# Designing an antibody Fv against a PemK-like, MazF-like toxin

The target is the PemK-like, MazF-like toxin of a type II toxin-antitoxin system from Alkalibacterium.

Target sequence: MHGSKMMNKTISPNDVVGLYVSYLDGTGGKRRPVLILKTYKEELSFFRLTSQYESKSSKIRKQYYPIKHWKEAGLKKPSWIDVGSVLKVNRTHLDSVTKIGALDTDDIDGLAQFIKKIDYHK

Starting Fv, with heavy (HC) and light (LC) chains each numbered sequentially: VH: QVQLLESGGKLVKPGGSLRLSCAASGFPLDDYWMIWIRQAPGKGLEWISYIMAFFDNKIYADSLMGRFTISRDNAKNSLYLQMNSLRTEDTAVYYCARLEWFLSPSDDSEIAELHWGQGTLVTVSS VL: DIVMTQSPLSLPVTPGEPASISCRSSQSLDEDDGGHLLEWYLQKPGQSPQLLIYLASNRASGVPDRFSGSGSGTDFTLKISRVEAEDAGVYYCMQNLGFPLTFGGGTKVEIK

Structure prediction before any mutation:
Amino acid sequence: MHGSKMMNKTISPNDVVGLYVSYLDGTGGKRRPVLILKTYKEELSFFRLTSQYESKSSKIRKQYYPIKHWKEAGLKKPSWIDVGSVLKVNRTHLDSVTKIGALDTDDIDGLAQFIKKIDYHK
Amino acid sequence: QVQLLESGGKLVKPGGSLRLSCAASGFPLDDYWMIWIRQAPGKGLEWISYIMAFFDNKIYADSLMGRFTISRDNAKNSLYLQMNSLRTEDTAVYYCARLEWFLSPSDDSEIAELHWGQGTLVTVSS
Amino acid sequence: DIVMTQSPLSLPVTPGEPASISCRSSQSLDEDDGGHLLEWYLQKPGQSPQLLIYLASNRASGVPDRFSGSGSGTDFTLKISRVEAEDAGVYYCMQNLGFPLTFGGGTKVEIK
Repeated sequence: MHGSKMMNKTISPNDVVGLYVSYLDGTGGKRRPVLILKTYKEELSFFRLTSQYESKSSKIRKQYYPIKHWKEAGLKKPSWIDVGSVLKVNRTHLDSVTKIGALDTDDIDGLAQFIKKIDYHK
Repeated sequence: QVQLLESGGKLVKPGGSLRLSCAASGFPLDDYWMIWIRQAPGKGLEWISYIMAFFDNKIYADSLMGRFTISRDNAKNSLYLQMNSLRTEDTAVYYCARLEWFLSPSDDSEIAELHWGQGTLVTVSS
Repeated sequence: DIVMTQSPLSLPVTPGEPASISCRSSQSLDEDDGGHLLEWYLQKPGQSPQLLIYLASNRASGVPDRFSGSGSGTDFTLKISRVEAEDAGVYYCMQNLGFPLTFGGGTKVEIK
């Protein structure tokens, strides 16, 4: 099932995209929203998004940037960017990559300032 | 293929300074969290410093007491560790490591993996 | 920081016997998606550490099926069903739930 060919779409830094992966047994799949950081050849680098802020420990929540204009970015719920990890995937291994929207200037600047001040050791 | 090659480890007297290098090939070093990890003789693994993917955020273990500085040079695709005021307890094999979190396409799981270099030996002795 | 505690510290084993190594974390390593963010590494003599197990129970590429991982929450186990001479070395657990990534103190497996 996995191994479908590349999607011919332009993906840029600060795009909010949905990554879709079909389950191997063909019973469905999972779509996850991510914030694109960079593309390099077929590799996508990204932060994951989450709407599950309140259930996290206070230490983990320190790594979550609250998206100010999440609706304008194309998201359906209040969402956070988890800057604790930079995830990677080869887009040729995904069933689809779909642009949902993009961060606006306020959130681009807010995220940059958030990352600049974060202390990962704590 | 992904390769990390540390160099610069040698015998240094206490109070001295030393700069370690880690040459990366097969990937753009700036795209990954990079780590220095050391292992003193007969001891376990001790992380000492990180530098963040895409950004300049740096983390240092408290045990370093400000004596070490991590940096990278993207043009040379290389990571560095500047070590000052060296002490005998800094004697260790120093590893460069690449930290990758990737999404497994087959089961949609997130996988964290360290890719290690061969290590370089630093000996601090009178 | 998340503290990782391994036991035993040393484990002498006769070839062909099973081995079991325990790792305990100071907080749960479980994620919302059901993942358990714990890895096992083996450092053979004179080598850098190599990944054996990820997500608590998945074998890395090329790892023999005599290695198995299990556990959830704060308690994790690595088992070797029949130890071979090449399995000698120091085994480390590592959590990758949060920064800084932290290791257990290691378990030295020695062939008797």

All structures and binding outcomes here are computed predictions, not measurements.

## HC E110Y

Problem: How does HC E110Y affect the starting Fv?

Solution: Predicted affinity decreases sharply. HC Glu110 forms a salt bridge with target Arg48 and rests against target Leu87. Tyrosine touches both, plus target Arg32, but loses the charge pair and may be too bulky.

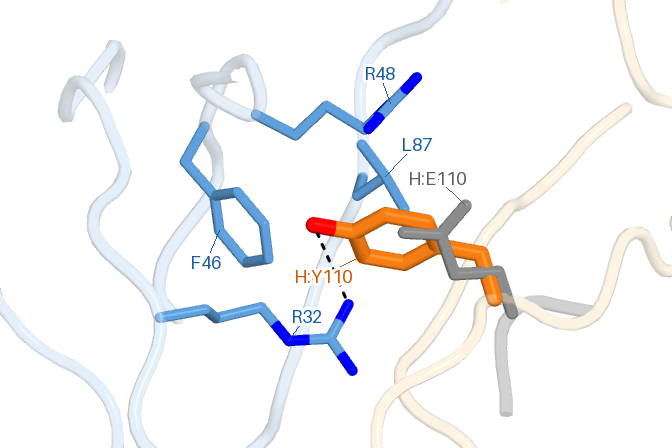
HC E110Y near target Arg32, Arg48 and Leu87, with the old side chain gray, the new one orange and target residues blue. Only one of the repeated predictions is pictured each time, with dashes for its possible hydrogen bonds; the discussion ignores those that don't recur across predictions.

## HC P28T, Y32K, W101Y, L103F

Problem: What follows from HC P28T, Y32K, W101Y and L103F?

Solution: The variant greatly underperforms in silico. In the parent sequence, HC Pro28 touches target Tyr40, HC Tyr32 hydrogen-bonds to target Glu43, and HC Trp101 and Leu103 pair backbones with target Lys88. The variant cannot be placed reliably, leaving the cause unclear.

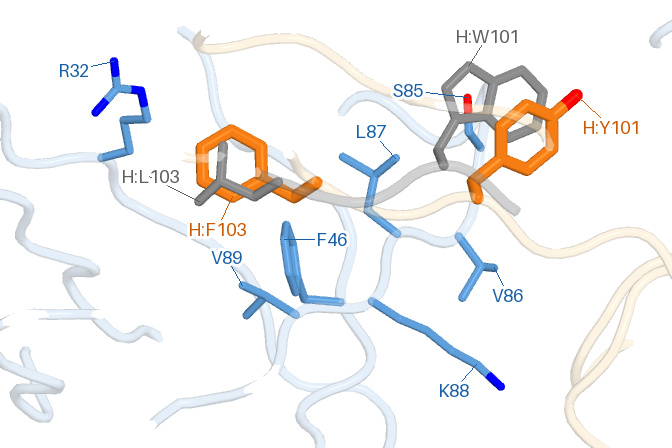
HC L103F and W101Y near target Phe46, Leu87 and Lys88.

## HC E110V

Problem: What does HC E110V do?

Solution: Predicted affinity increases, and the edit joins the parent sequence. Valine gives up the salt bridge to target Arg48 but keeps contact with target Leu87, suggesting that a compact nonpolar group suits this spot better than a charge.

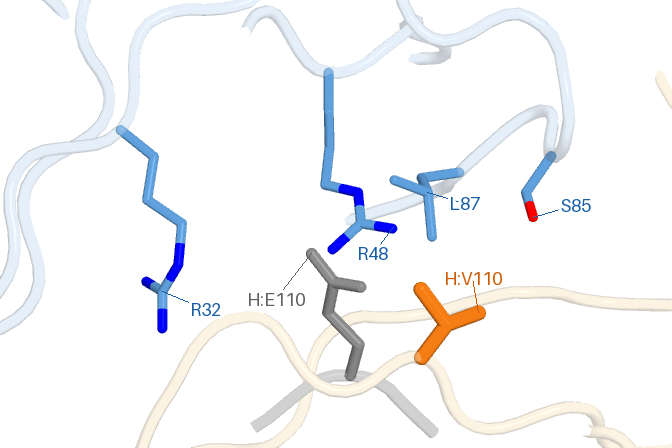
HC E110V near target Arg48 and Leu87.

## HC A53L, F54D, L103Y, D108Y

Problem: How do HC A53L, F54D, L103Y and D108Y fare?

Solution: Predicted affinity decreases steeply, and no dependable binding geometry emerges. The edits put a charge where HC Phe54 meets hydrophobic target Leu37 and Val86, and remove the carboxylate that pairs HC Asp108 with target Lys30 and Arg32. Either could contribute.

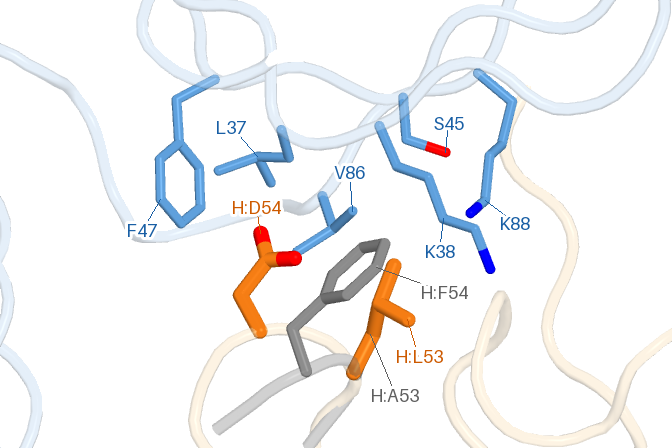
HC F54D and A53L, overlaid on the parent sequence's pose, near target Leu37, Lys38 and Val86.

## HC D31T, F102L, S104F; LC P100V

Problem: What comes of HC D31T, F102L and S104F with LC P100V?

Solution: Predicted affinity is about unchanged, so the parent sequence stays. HC Thr31 loses a salt bridge to target Lys38 but still touches it, and LC Val100 preserves contact with target His121. HC Leu102 and Phe104 hardly engage the target.

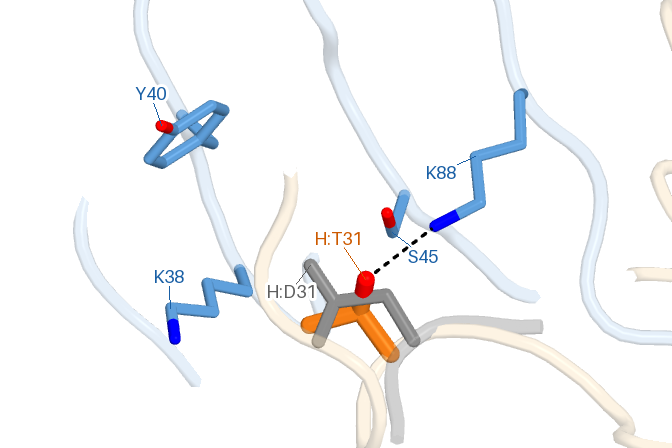
HC D31T near target Lys38 and Lys88.

## HC M52V, F54Y, D107W, V110E

Problem: Where do HC M52V, F54Y, D107W and V110E lead?

Solution: This combination underperforms badly in silico. It shortens HC Met52, which lies against target Ile115 and Tyr120, adds a hydroxyl to the ring beside target Leu37, and undoes HC E110V. Without a trustworthy pose, these remain only possible causes.

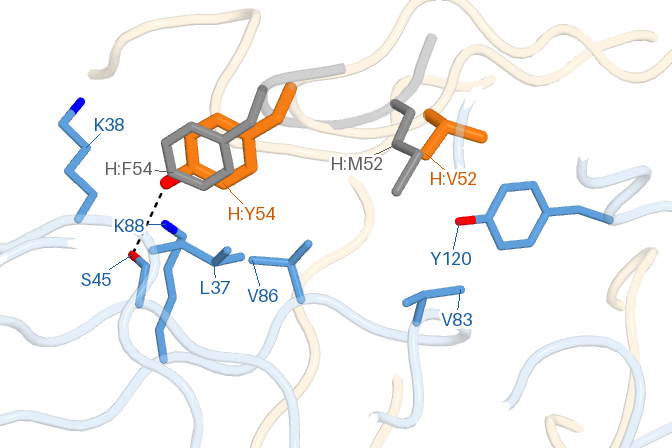
HC F54Y and M52V near target Leu37, Val86 and Tyr120.

## HC V110I

Problem: Does HC V110I make a difference?

Solution: Predicted affinity decreases. Valine contacts target Leu87, whereas isoleucine leans on target Arg48. Together with the tyrosine result, this suggests limited room, even for one extra carbon.

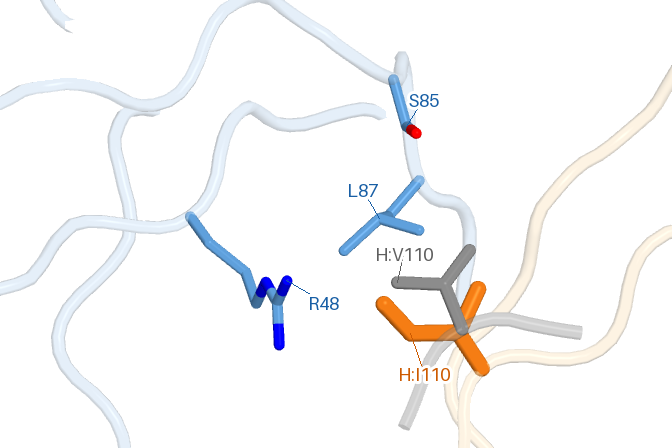
HC V110I near target Arg48, Ser85 and Leu87.

## HC A53S, F55Y, L103M, S104D

Problem: What happens with HC A53S, F55Y, L103M and S104D?

Solution: There is a large decrease in predicted affinity. HC Ala53 and Phe55 gain hydroxyls where they meet nonpolar target Val86, Phe47 and Ile115. Burying polar groups there may be costly, but the modelled complex is too uncertain to tell.

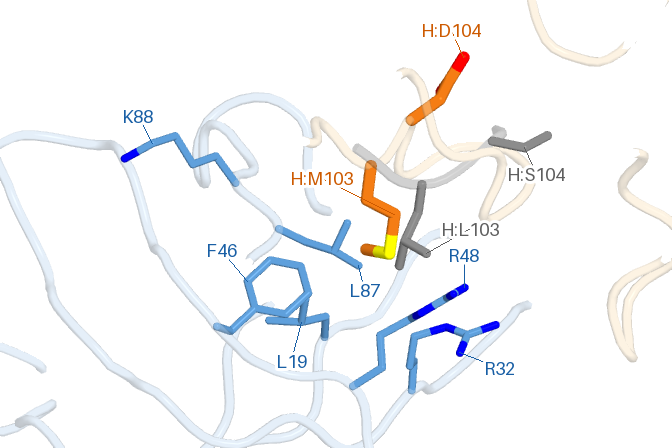
HC L103M and S104D near target Arg32, Phe46 and Leu87.

## HC F102V, L103W, P105V, D108Y

Problem: How does the Fv respond to HC F102V, L103W, P105V and D108Y?

Solution: It strongly underperforms in silico. HC Trp103 reaches target Leu19, Val21 and Leu94, but HC Tyr108 forfeits the salt bridges to target Lys30 and Arg32. Contacts with target Tyr40 and Glu43 also disappear. The new packing apparently fails to compensate.

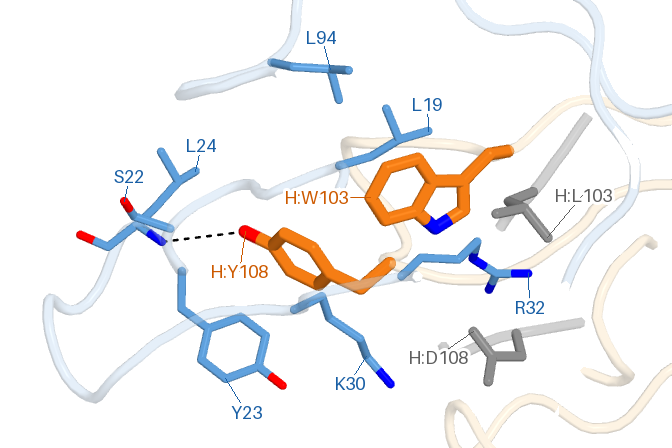
HC L103W and D108Y near target Leu19, Lys30 and Arg32.

## HC A53P, W101K, F102Y

Problem: What results from HC A53P, W101K and F102Y?

Solution: The variant outperforms the parent sequence in silico, and all three edits carry forward. HC Pro53 still touches target Val86. HC Lys101 sheds tryptophan's packing on target Ser85 and Leu87 yet keeps its backbone hydrogen bond to target Lys88. HC Tyr102 now lies against that lysine, and HC Leu103 regains a backbone bond to it. Better strand pairing may explain the gain, though no single edit can be credited.

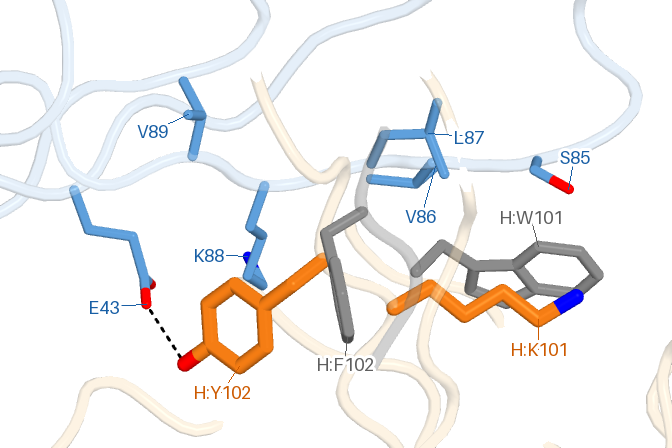
HC W101K and F102Y near target Ser85, Leu87 and Lys88.

## HC Y32N, I59L, Y102L, L103S

Problem: How do HC Y32N, I59L, Y102L and L103S perform?

Solution: Predicted affinity decreases. HC Asn32 hydrogen-bonds to target Lys88 instead of Glu43, HC Leu102 only grazes target Lys88, and HC Ser103 exchanges packing on target Phe46 for a hydrogen bond to target Arg48. HC Leu59 keeps its partners. The new polar contacts may not repay the lost packing.

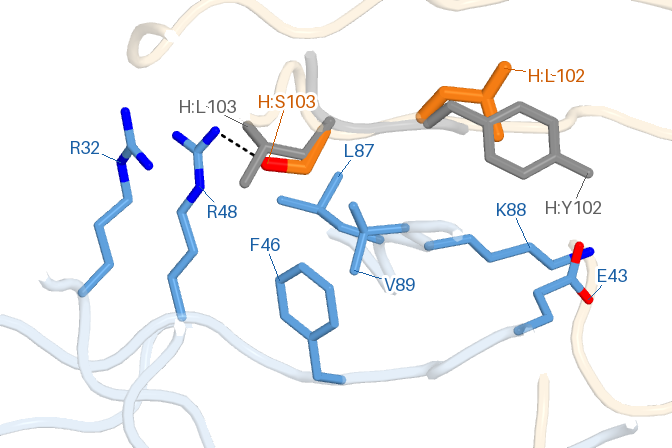
HC L103S and Y102L near target Phe46, Arg48 and Lys88.

## LC D33E

Problem: What is the effect of LC D33E?

Solution: Predicted affinity holds roughly level, and the edit is not kept. Neither acidic side chain engages the target consistently here, so the extra length probably matters little.

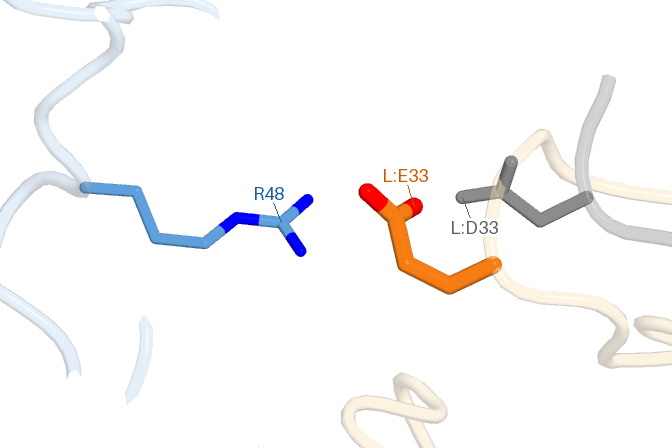
LC D33E with target Arg48.

## HC F27I, F55G; LC F99L

Problem: What do HC F27I and F55G do alongside LC F99L?

Solution: They bring a steep decrease in predicted affinity. HC Gly55 lacks the ring that covers target Leu37, Phe47 and Ile115, a plausible though unisolated cause. HC Ile27 makes only glancing contact, and LC Leu99 still meets target Tyr120.

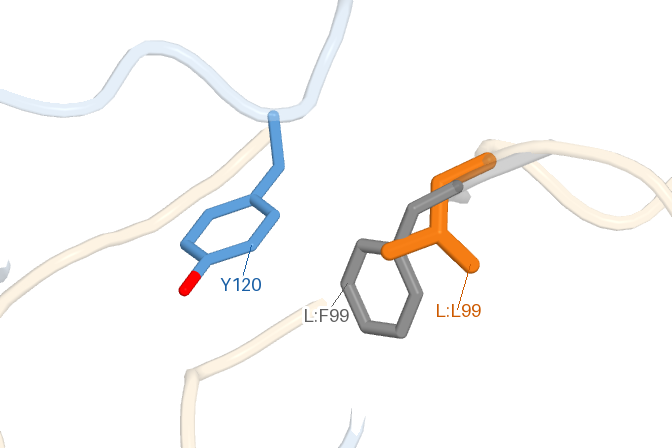
LC F99L near target Tyr120.

## HC W33Y, Y102R, S106K; LC D33E

Problem: How do HC W33Y, Y102R and S106K fare with LC D33E?

Solution: Predicted affinity increases, and this variant becomes the parent sequence. HC Tyr33 trades contact with target Tyr120 for packing on target Val86 and a hydrogen bond to its backbone. HC Arg102 leaves target Lys88 for a salt bridge with target Glu43, while LC Glu33 now pairs with target Lys56. HC Lys106 stays peripheral. Complementary charges plausibly help, although LC D33E alone makes no clear difference and the other edits are not isolated.

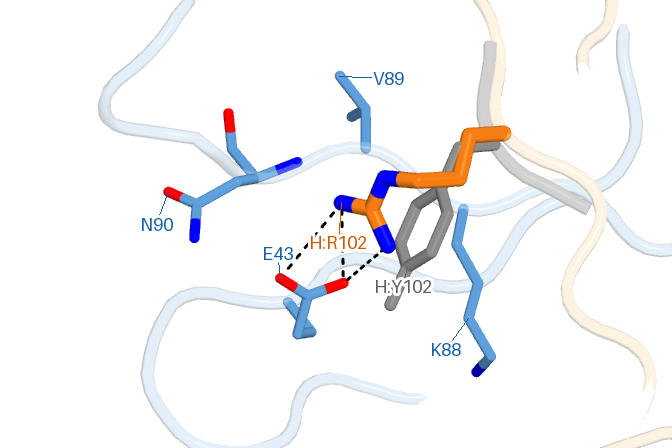
HC Y102R near target Glu43 and Lys88.

## HC Y33R, P53L, N57S, L103W

Problem: What changes with HC Y33R, P53L, N57S and L103W?

Solution: In silico, the variant underperforms by a wide margin. HC Arg33 loses the hydrogen bond to target Val86 and approaches target Lys122, which may repel it. HC Ser57 drops the bond to target Ile115. HC Trp103 packs broadly, but the Fv shifts position, obscuring individual effects.

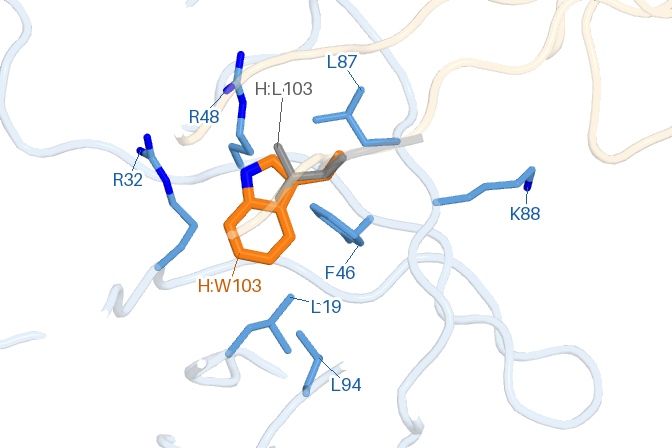
HC L103W near target Leu19, Arg32 and Phe46.

## HC F54G, N57P, D108G

Problem: What is the outcome of HC F54G, N57P and D108G?

Solution: Predicted affinity decreases greatly. HC Gly54 abandons the patch around target Leu37 and Val86, HC Pro57 cannot donate a hydrogen bond to target Ile115, and HC Gly108 loses both salt bridges. The Fv repositions, probably because several anchors go at once.

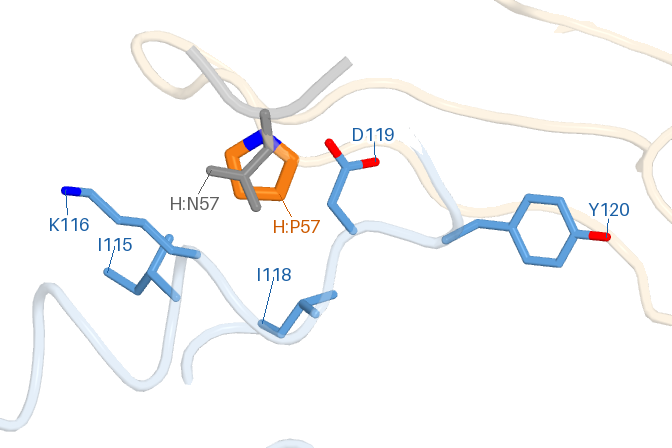
HC N57P near target Ile115 and Tyr120.

## What this target wants from a binder

The best design carries HC W33Y, A53P, W101K, F102R, S106K and E110V with LC D33E. It far outperforms the starting Fv in silico, with a confidently predicted interface.

Final sequence: VH: QVQLLESGGKLVKPGGSLRLSCAASGFPLDDYYMIWIRQAPGKGLEWISYIMPFFDNKIYADSLMGRFTISRDNAKNSLYLQMNSLRTEDTAVYYCARLEKRLSPKDDSVIAELHWGQGTLVTVSS VL: DIVMTQSPLSLPVTPGEPASISCRSSQSLDEDEGGHLLEWYLQKPGQSPQLLIYLASNRASGVPDRFSGSGSGTDFTLKISRVEAEDAGVYYCMQNLGFPLTFGGGTKVEIK

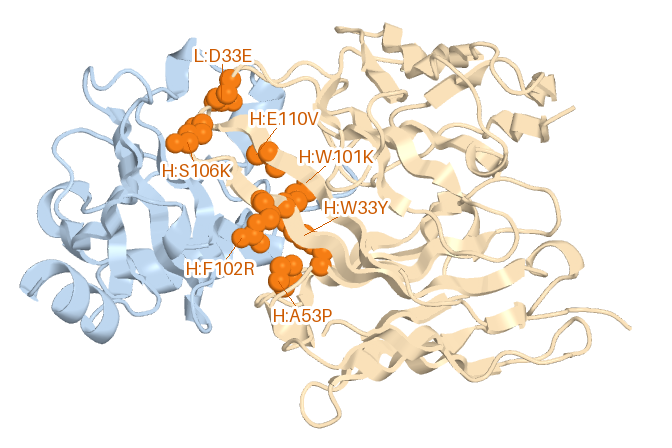
The final complex, with the target pale blue, the binder pale orange and side chains that differ from the start as orange spheres.

The predictions favor phenylalanines at HC 54 and 55 over the hydrophobic patch of target Leu37, Phe47, Val86 and Ile115. They also favor backbone pairing of HC 101 and 103 with target Lys88, with leucine at HC 103 and a compact valine at HC 110 against target Leu87. HC Tyr33 and Asn57 supply hydrogen bonds to the target's backbone.

Around this core, the favored design matches charges: HC Asp108 with target Lys30 and Arg32, HC Arg102 with target Glu43, and LC Asp32 and Glu33 with target Lys56.

The predictions argue against enlarging HC Val110, placing glycine or polar groups at HC 54 and 55, putting aromatics at HC 103, and removing the acid at HC 108. Only the HC 110 preference rests on single edits; the others are inferred from combinations.